# Shaping a minibinder against a phage XkdN-like protein

The starting design is a 66-residue minibinder that settles into no reliably predicted position on its target, a phage XkdN-like protein from Eubacteriales.

Target sequence, possibly a single domain: MEQNKEDVFKRFLAKAEKRAEEKKIHRTCLVRVPSMDERIRIRGLSKQEIAEVSEIDNTDDPYAGDKYSVYIATVEPDLKAVAKQMKEDGNIQEYTDVVDIFEIYEIRQMAEKIMELSGVSGKNKIEVIEESLKN

Starting binder: VKKPIGIFGFLRLVRKHIEKNGASDEVVEEFLEELIEEGYLDPDDPDFPMFLRAFYIFVDYLREQQ

Predicted starting complex, target first:
């Protein structure tokens, strides 16, 4: 048991250090967007980015926040460069309008995945293995 | 009938409510009932489990930001 305690500590410490390093980088995944038959790489958001996106007014567009999340979280292709070109060409009025090339259901599903990658909507849960009353 | 809303729009509702009223268990559970009554959550909607999970996780996130 006591040898197991030192081994548990060392194992947990190693996992904690690795986990801390992993949290410094955004999680990403590659998704297929059916309407365009394209593969798009999206990332999770930082806590500050989640706060910013959650401030977006959705009064006139119930998906405005989701659209903004897709705009900032798309890593490949460079959606911001596409937006810049389309705005310069007069095809969109605001940079975030670029996301309207996607269908609403695709934007919703991408925002859901972005939230999952950010750790907010997580699918895993803790399990209670043993309960006891101890002092 | 569920009102159309994206997940970040839904989380904005949660943020505004918690910022105004606090995050006690009583406030959170009463708000959840209100969201169902107002049509922002629908227990019969296929998306309900995902929105409910996001609700509780985001409430916990907001509690930590204080």
């Amino acid at each position: 048991m006591e040898q197991n305690k030192e081994d548990v500590f060392k194992r947990f410490l190693a996992k904690a250090e690795k986990r801390a390093e992993e949290k410094k980088i955004h999680r990403t995944c590659l998704v297929r967007v059916p309407s365009m038959d394209e593969r798009i790489r999206i990332r999770g958001l930082s806590k500050q980015e989640i706060a910013e996106v959650s401030e977006i007014d959705n009064t006139d567009d119930p998906y405005a926040g989701d659209k903004y999340s897709v705009y900032i979280a798309t890593v490949e292709p460079d959606l911001k460069a596409v937006a810049k070109q389309m705005k310069e060409d007069g095809n969109i009025q605001e940079y975030t309008d670029v996301v309207d090339i996607f269908e609403i259901y695709e934007i919703r599903q991408m925002a859901e995945k972005i939230m999952e990658l950010s750790g907010v909507s997580g699918k895993n849960k803790i399990e209670v293995i043993e309960e006891s009353l101890k002092n | 009938v569920k009102k159309p809303i994206g997940i970040f729009g839904f989380l904005r509702l949660v943020r505004k409510h918690i910022e105004k009223n606090g995050a006690s268990d009583e406030v959170v559970e009463e708000f959840l009932e209100e969201l169902i009554e107002e049509g922002y959550l629908d227990p019969d909607d296929p998306d309900f489990p995902m929105f409910l999970r996001a609700f509780y996780i985001f409430v916990d996130y907001l509690r930590e930001q204080q």

The structures and binding effects described here, however plausible, are computed rather than measured. Each step mutates the baseline, meaning the best binder so far.

## Helix 1 and helix 3

How does Arg12→Asn affect binding to the target? Predicted binding improves, and this becomes the baseline. The binder now has a defined position, with Asn12 in helix 1 resting against the target's Ser54 and hydrogen-bonding to the backbone of Ser54 and Ile56. A short amide probably suits this exposed backbone better than a long, charged arginine.

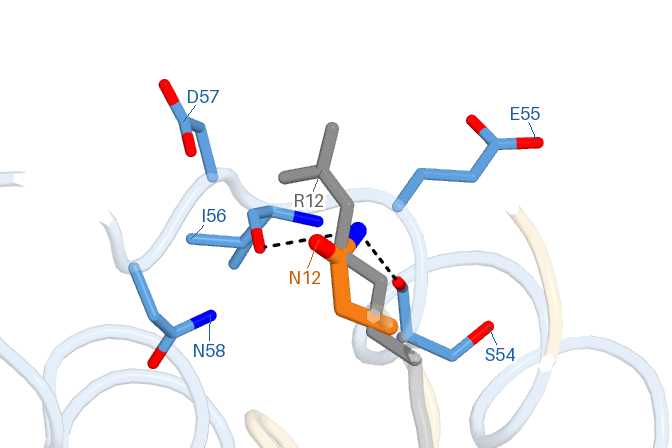
Arg12→Asn beside target residues Ser54 to Asn58, with the old side chain gray, the new one orange and the target's residues blue. These views use one predicted model apiece and draw its polar contacts as dashes; the discussion ignores those that don't recur across predictions.

What's the likely effect of Ile57→Trp? Likely a large gain in binding, and the mutation is kept. In helix 3, isoleucine lies against the target's Val120, while tryptophan also reaches Lys47 and Ile50. The broad ring plausibly buries more nonpolar surface, which can include the hydrocarbon part of a lysine.

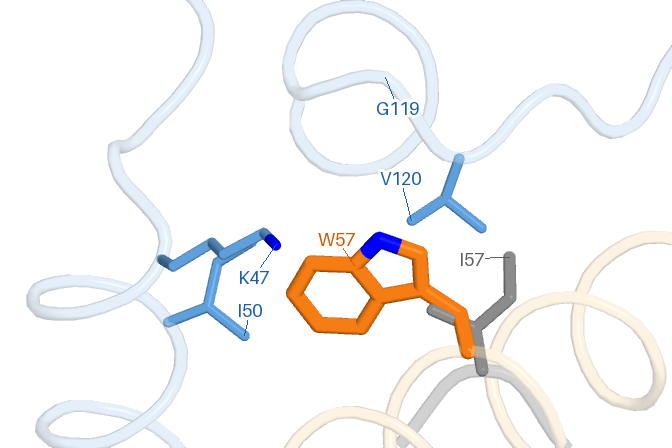
Ile57→Trp with the target's Lys47, Ile50, Gly119 and Val120.

Where does Leu11→Met stand relative to the baseline? Behind it in predicted binding, so leucine stays. Both side chains meet the target's Met115 from helix 1, and methionine adds Ile50. The contacts do not explain the loss, though a more flexible chain may cost more to hold still.

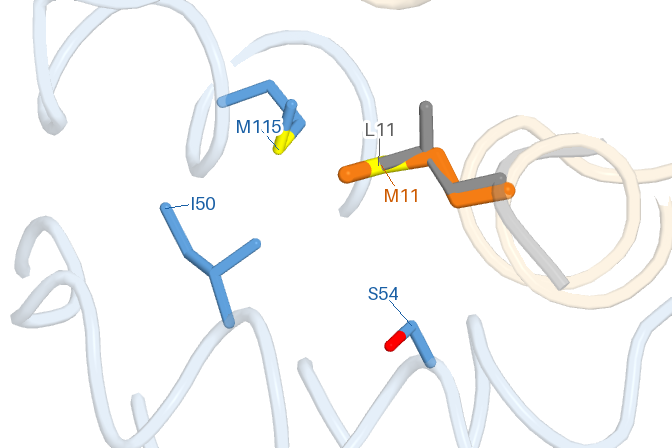
Leu11→Met with the target's Ile50, Ser54 and Met115.

Would Trp57→Phe loosen the binder's grip? No, the modelled grip stays about the same, and tryptophan remains. Phenylalanine covers the same target residues, Lys47, Ile50 and Val120, while the binder's Met50 picks up the target's Met115. Either aromatic ring seems able to span this patch.

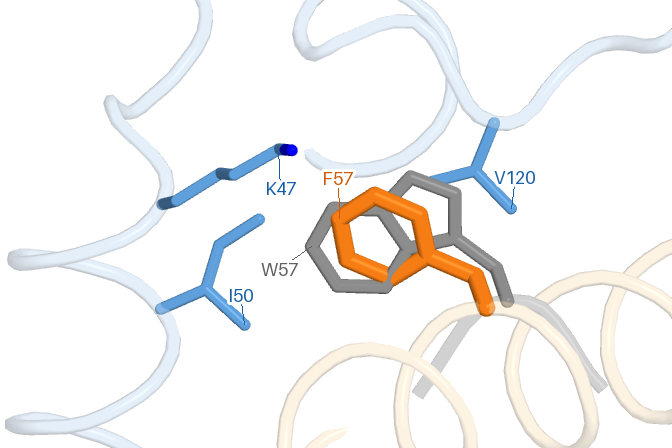
Trp57→Phe with the target's Lys47, Ile50 and Val120.

## The loops and helix 3

How do Pro4→Tyr, Ile5→Val and Pro43→Tyr together affect binding? Predicted binding suffers, and all three are dropped. Pro4 and Ile5, in the opening loop, only graze the target's Pro62 and Tyr63. Tyr4 sits more firmly against the target's Tyr63 and Arg108, and Val5 against Pro62, while loop position 43 makes no lasting contact either way. However, the binder's Gly6 loses its backbone hydrogen bond to the target's Pro62. That may outweigh the added packing, but no single mutation can be blamed.

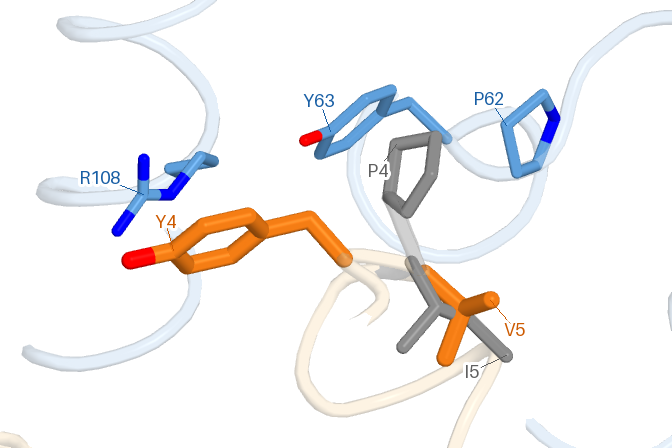
Pro4→Tyr and Ile5→Val with the target's Pro62, Tyr63 and Arg108.

What's the likely effect of Ala54→Arg? Likely a large loss in binding, so alanine stays. From helix 3, alanine just brushes the target's Met115 and Val120. Arginine presses against Met115 and forms a salt bridge with the target's Glu112, but the binder's Ile7 loses Met115 and its Phe8 loses the target's Ala111. The binder's Asp47 also switches its salt bridge from the target's Arg108 to Lys123. The bulky side chain seems to push the interface out of alignment.

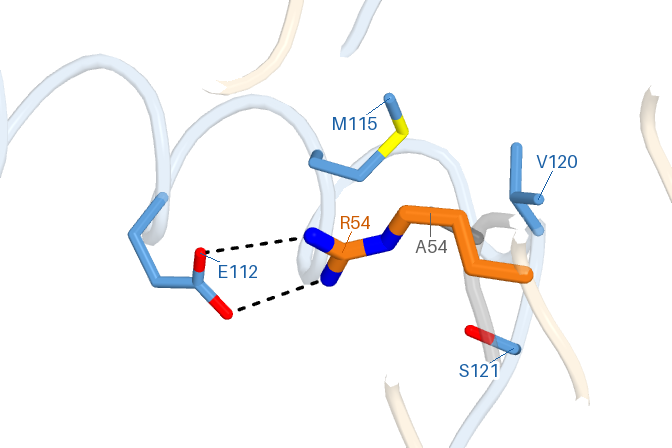
Ala54→Arg with the target's Glu112, Met115, Val120 and Ser121.

Where does Asp47→Ser stand against the baseline? Ahead in predicted binding, and it is carried forward. The aspartate in helix 3 forms a salt bridge with the target's Arg108 but also lies near the like-charged Glu112. Serine hydrogen-bonds to Glu112 instead, and the binder's Met50 gains contact with the target's Met115. Replacing repulsion with a hydrogen bond appears to be worth more than the salt bridge.

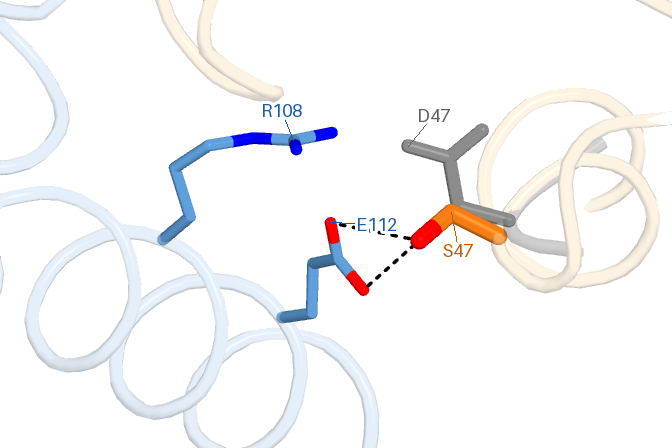
Asp47→Ser with the target's Arg108 and Glu112.

## Along helix 1

Would Asn12→Gln loosen the binder's grip? Yes, the modelled grip loosens, and asparagine stays. In this baseline, Asn12 hydrogen-bonds to the backbone of the target's Ser54. Glutamine still touches Ser54 but bonds instead to the backbone of Glu55, Ile56 and Asn58, and to the Asn58 side chain. Meanwhile, the binder's Met50 loses the target's Met115. The longer amide may gain its bonds by shifting the binder slightly.

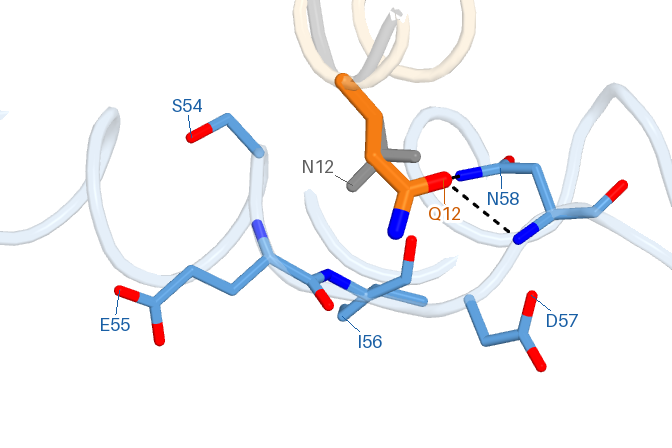
Asn12→Gln beside target residues Ser54 to Asn58.

How do Ile7→Met, Phe8→Leu and Leu11→Arg together affect binding? Predicted binding suffers heavily, and the set is discarded. In the baseline, Ile7 and Phe8 both hydrogen-bond through their backbone to the target's Asp66. Ile7 lies against the target's Ala111, Glu112 and Met115, and Leu11 also meets Met115. Phe8 nestles among the target's Leu45, Ile50, Val53, Gly65, Asp66, Ser69, Ala111 and Met115. The variant has no dependable placement at all. Shrinking the pocket-filling residue and putting a charge beside it could both contribute, but their effects cannot be separated.

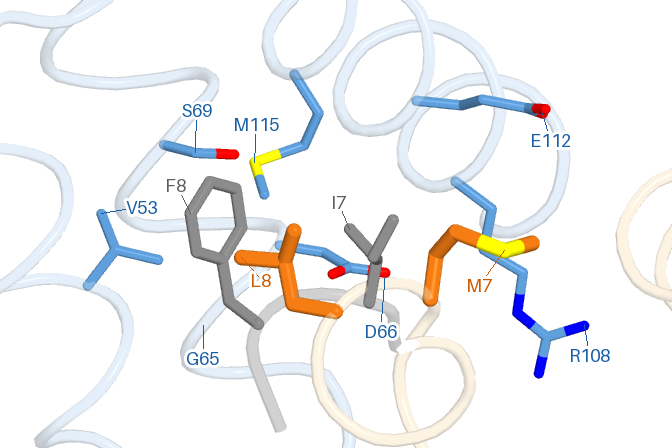
Phe8→Leu and Ile7→Met with the target's Val53, Gly65, Asp66, Ser69, Arg108, Glu112 and Met115.

What's the likely effect of Asn12→Ala? Likely a loss in binding, so it is not kept. Alanine cannot make asparagine's hydrogen bond to the backbone of the target's Ser54, and only skims Ser54 and Ile56. Taken with arginine and glutamine, this suggests that the position needs both polarity and the appropriate reach.

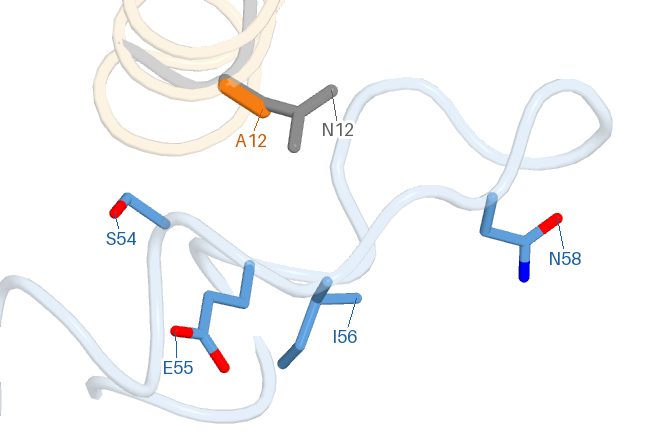
Asn12→Ala with the target's Ser54, Glu55, Ile56 and Asn58.

Where does Arg15→Leu stand relative to the baseline? About level in predicted binding, so the baseline is unchanged. Arginine hydrogen-bonds to the target's Ser54 and Ala51 backbone, and lies along Glu55 with a salt bridge to it. Leucine keeps only the packing against Glu55. The binder's Leu11 and Met50 also lose the target's Met115 and Val120, respectively. Arginine's polar bonds may be worth little because water competes for the same partners.

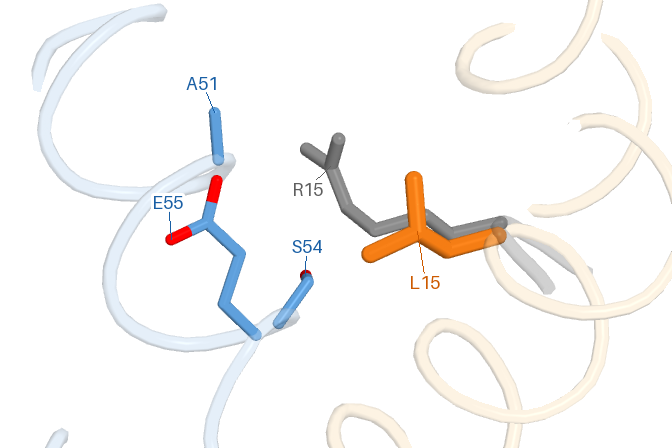
Arg15→Leu with the target's Ala51, Ser54 and Glu55.

## The flanks of the interface

Would Ile5→Leu loosen the binder's grip? Yes, the grip is predicted to loosen, and isoleucine stays. Both residues make only glancing contact with the target's Pro62, Tyr63 and Arg108. With leucine, the binder's Lys2 is no longer near the like-charged Arg108, but its Gly6 loses the backbone bond to Pro62. Isoleucine, which branches close to the backbone, may help hold the loop in shape for that bond.

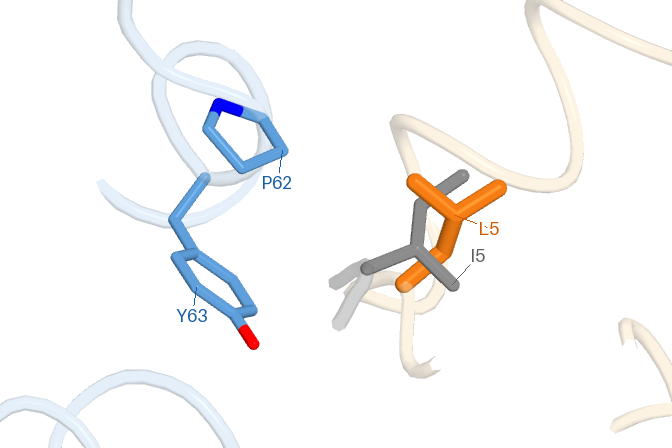
Ile5→Leu with the target's Pro62 and Tyr63.

How do Arg15→Leu, Pro49→Asp and Arg53→Ala together affect binding? Predicted binding improves, and all three enter the baseline. Leu15 again keeps only the packing against the target's Glu55, and the binder's Leu11 loses the target's Met115. In helix 3, Asp49 reaches the target's Gly122, where proline has no stable contact. Arg53 lies against the target's Ser121 and Gly122, whereas Ala53 only brushes these and Val120. Since Arg15→Leu alone makes little difference, the gain probably involves one or both helix 3 mutations, perhaps by easing the fit against this target loop.

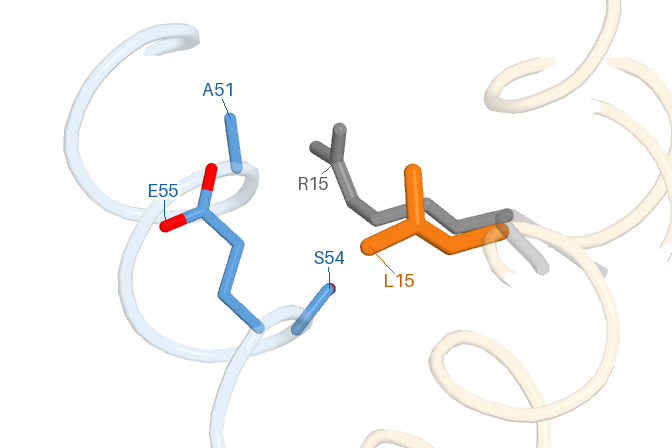
Arg15→Leu with the target's Ala51, Ser54 and Glu55.

What's the likely effect of Ile5→Tyr, Leu15→His and Phe51→Tyr together? Likely a large loss in binding, and none is kept. Tyr5 leans on the target's Pro62, which isoleucine only grazes, and His15 meets Glu55 as leucine does. In helix 3, Tyr51 adds a hydrogen bond to phenylalanine's packing against the target's Glu112. The binder's Gly9 and Asn12 gain contacts with the target's Asn58, and its Lys2 moves clear of Arg108. However, the binder's Met50 loses the target's Val120, and the Gly6 bond to Pro62 breaks. Every tested replacement of Ile5 comes with that break, which makes Tyr5 a suspect, though its share is unknown.

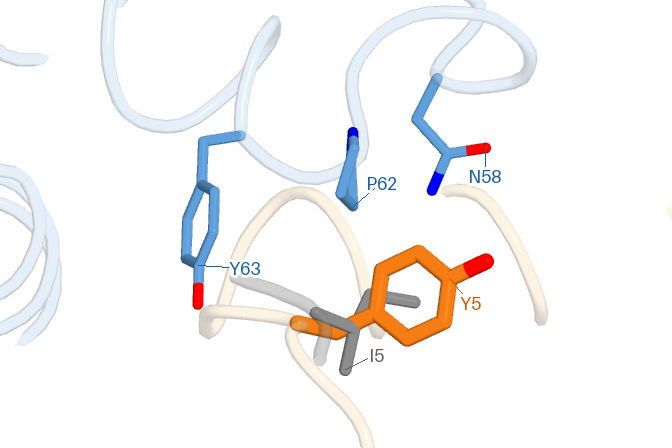
Ile5→Tyr with the target's Asn58, Pro62 and Tyr63.

Where does Glu19→Arg stand against the baseline? About level in predicted binding, so glutamate remains. This helix 1 residue goes from having no lasting contact to forming a salt bridge with the target's Glu55. As at binder position 15, pairing with that glutamate seems to add little.

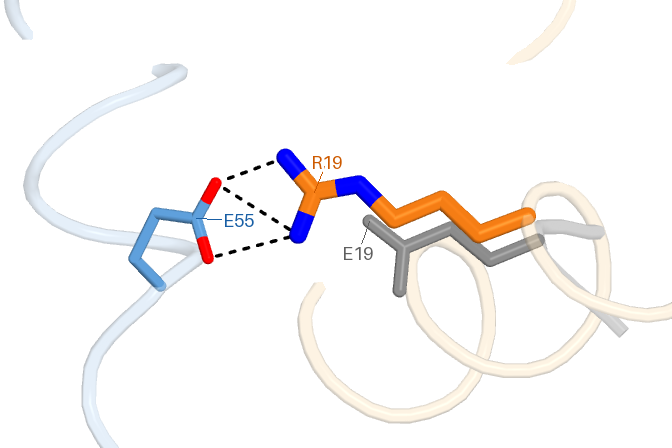
Glu19→Arg with the target's Glu55.

Would Val1→Gln loosen the binder's grip? No, the modelled grip is much the same, and valine stays. Neither residue holds on to the target from the tip of the opening loop. The binder's Ala53 settles against the target's Ser121, with no evident benefit.

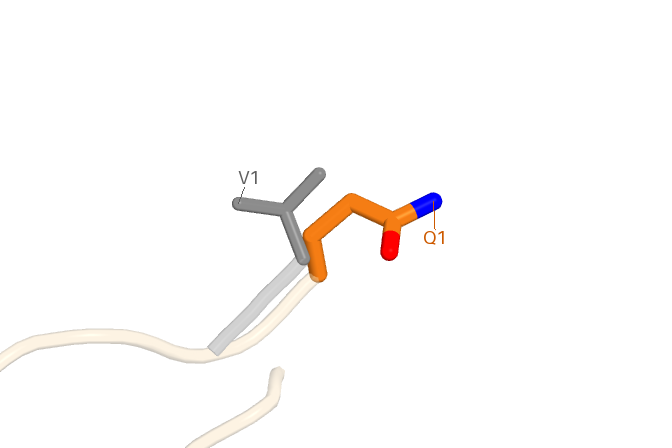
Val1→Gln, with no target residue near enough to be drawn.

How does Lys2→Arg affect binding? Predicted binding is essentially unaltered, and lysine stays. Either residue places a positive charge in the opening loop near the target's Arg108, so the mutation presumably leaves any repulsion in place.

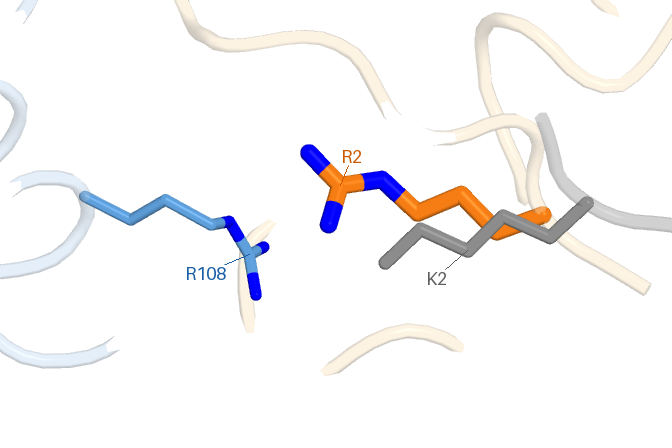
Lys2→Arg with the target's Arg108.

## What the target wants from a binder

The best design carries Arg12→Asn, Arg15→Leu, Asp47→Ser, Pro49→Asp, Arg53→Ala and Ile57→Trp. It has a confidently modelled interface and is predicted to bind far better than the start.

Final binder: VKKPIGIFGFLNLVLKHIEKNGASDEVVEEFLEELIEEGYLDPDDPSFDMFLAAFYWFVDYLREQQ

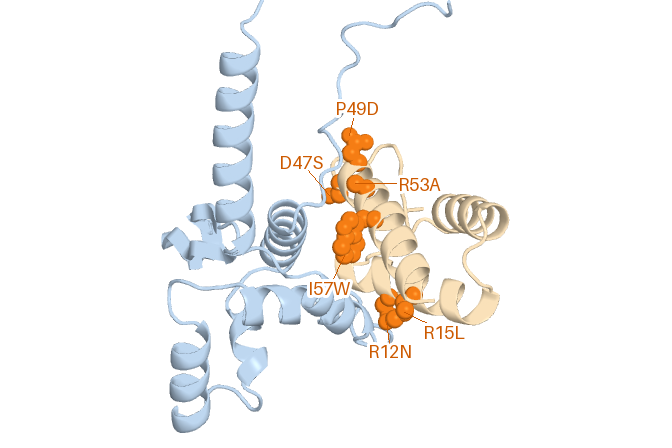
The final complex, with the target pale blue, the binder pale orange and side chains that differ from the start as orange spheres.

The predictions favor a nonpolar core. The binder's Ile7, Phe8 and Met50 gather around the target's Met115, with Phe8 filling a pocket, although none of them is tested alone. Position 57 favors an aromatic ring across the target's Lys47, Ile50 and Val120, and position 11 prefers leucine to methionine.

Around that core, the predictions favor short polar side chains: asparagine at 12 for the target's backbone near Ser54, and serine at 47 for its Glu112. They also favor keeping Ile5, with the neighbouring Gly6 bonded to the target's Pro62, and adopting Asp49 and Ala53 together with Leu15.

The changes to avoid are a bulky arginine at binder position 54, an acidic residue at 47, and wholesale replacement of Ile7, Phe8 and Leu11. Salt bridges to the target's Glu55 bring little predicted benefit, and new contacts tend not to pay when they displace the core or the opening loop.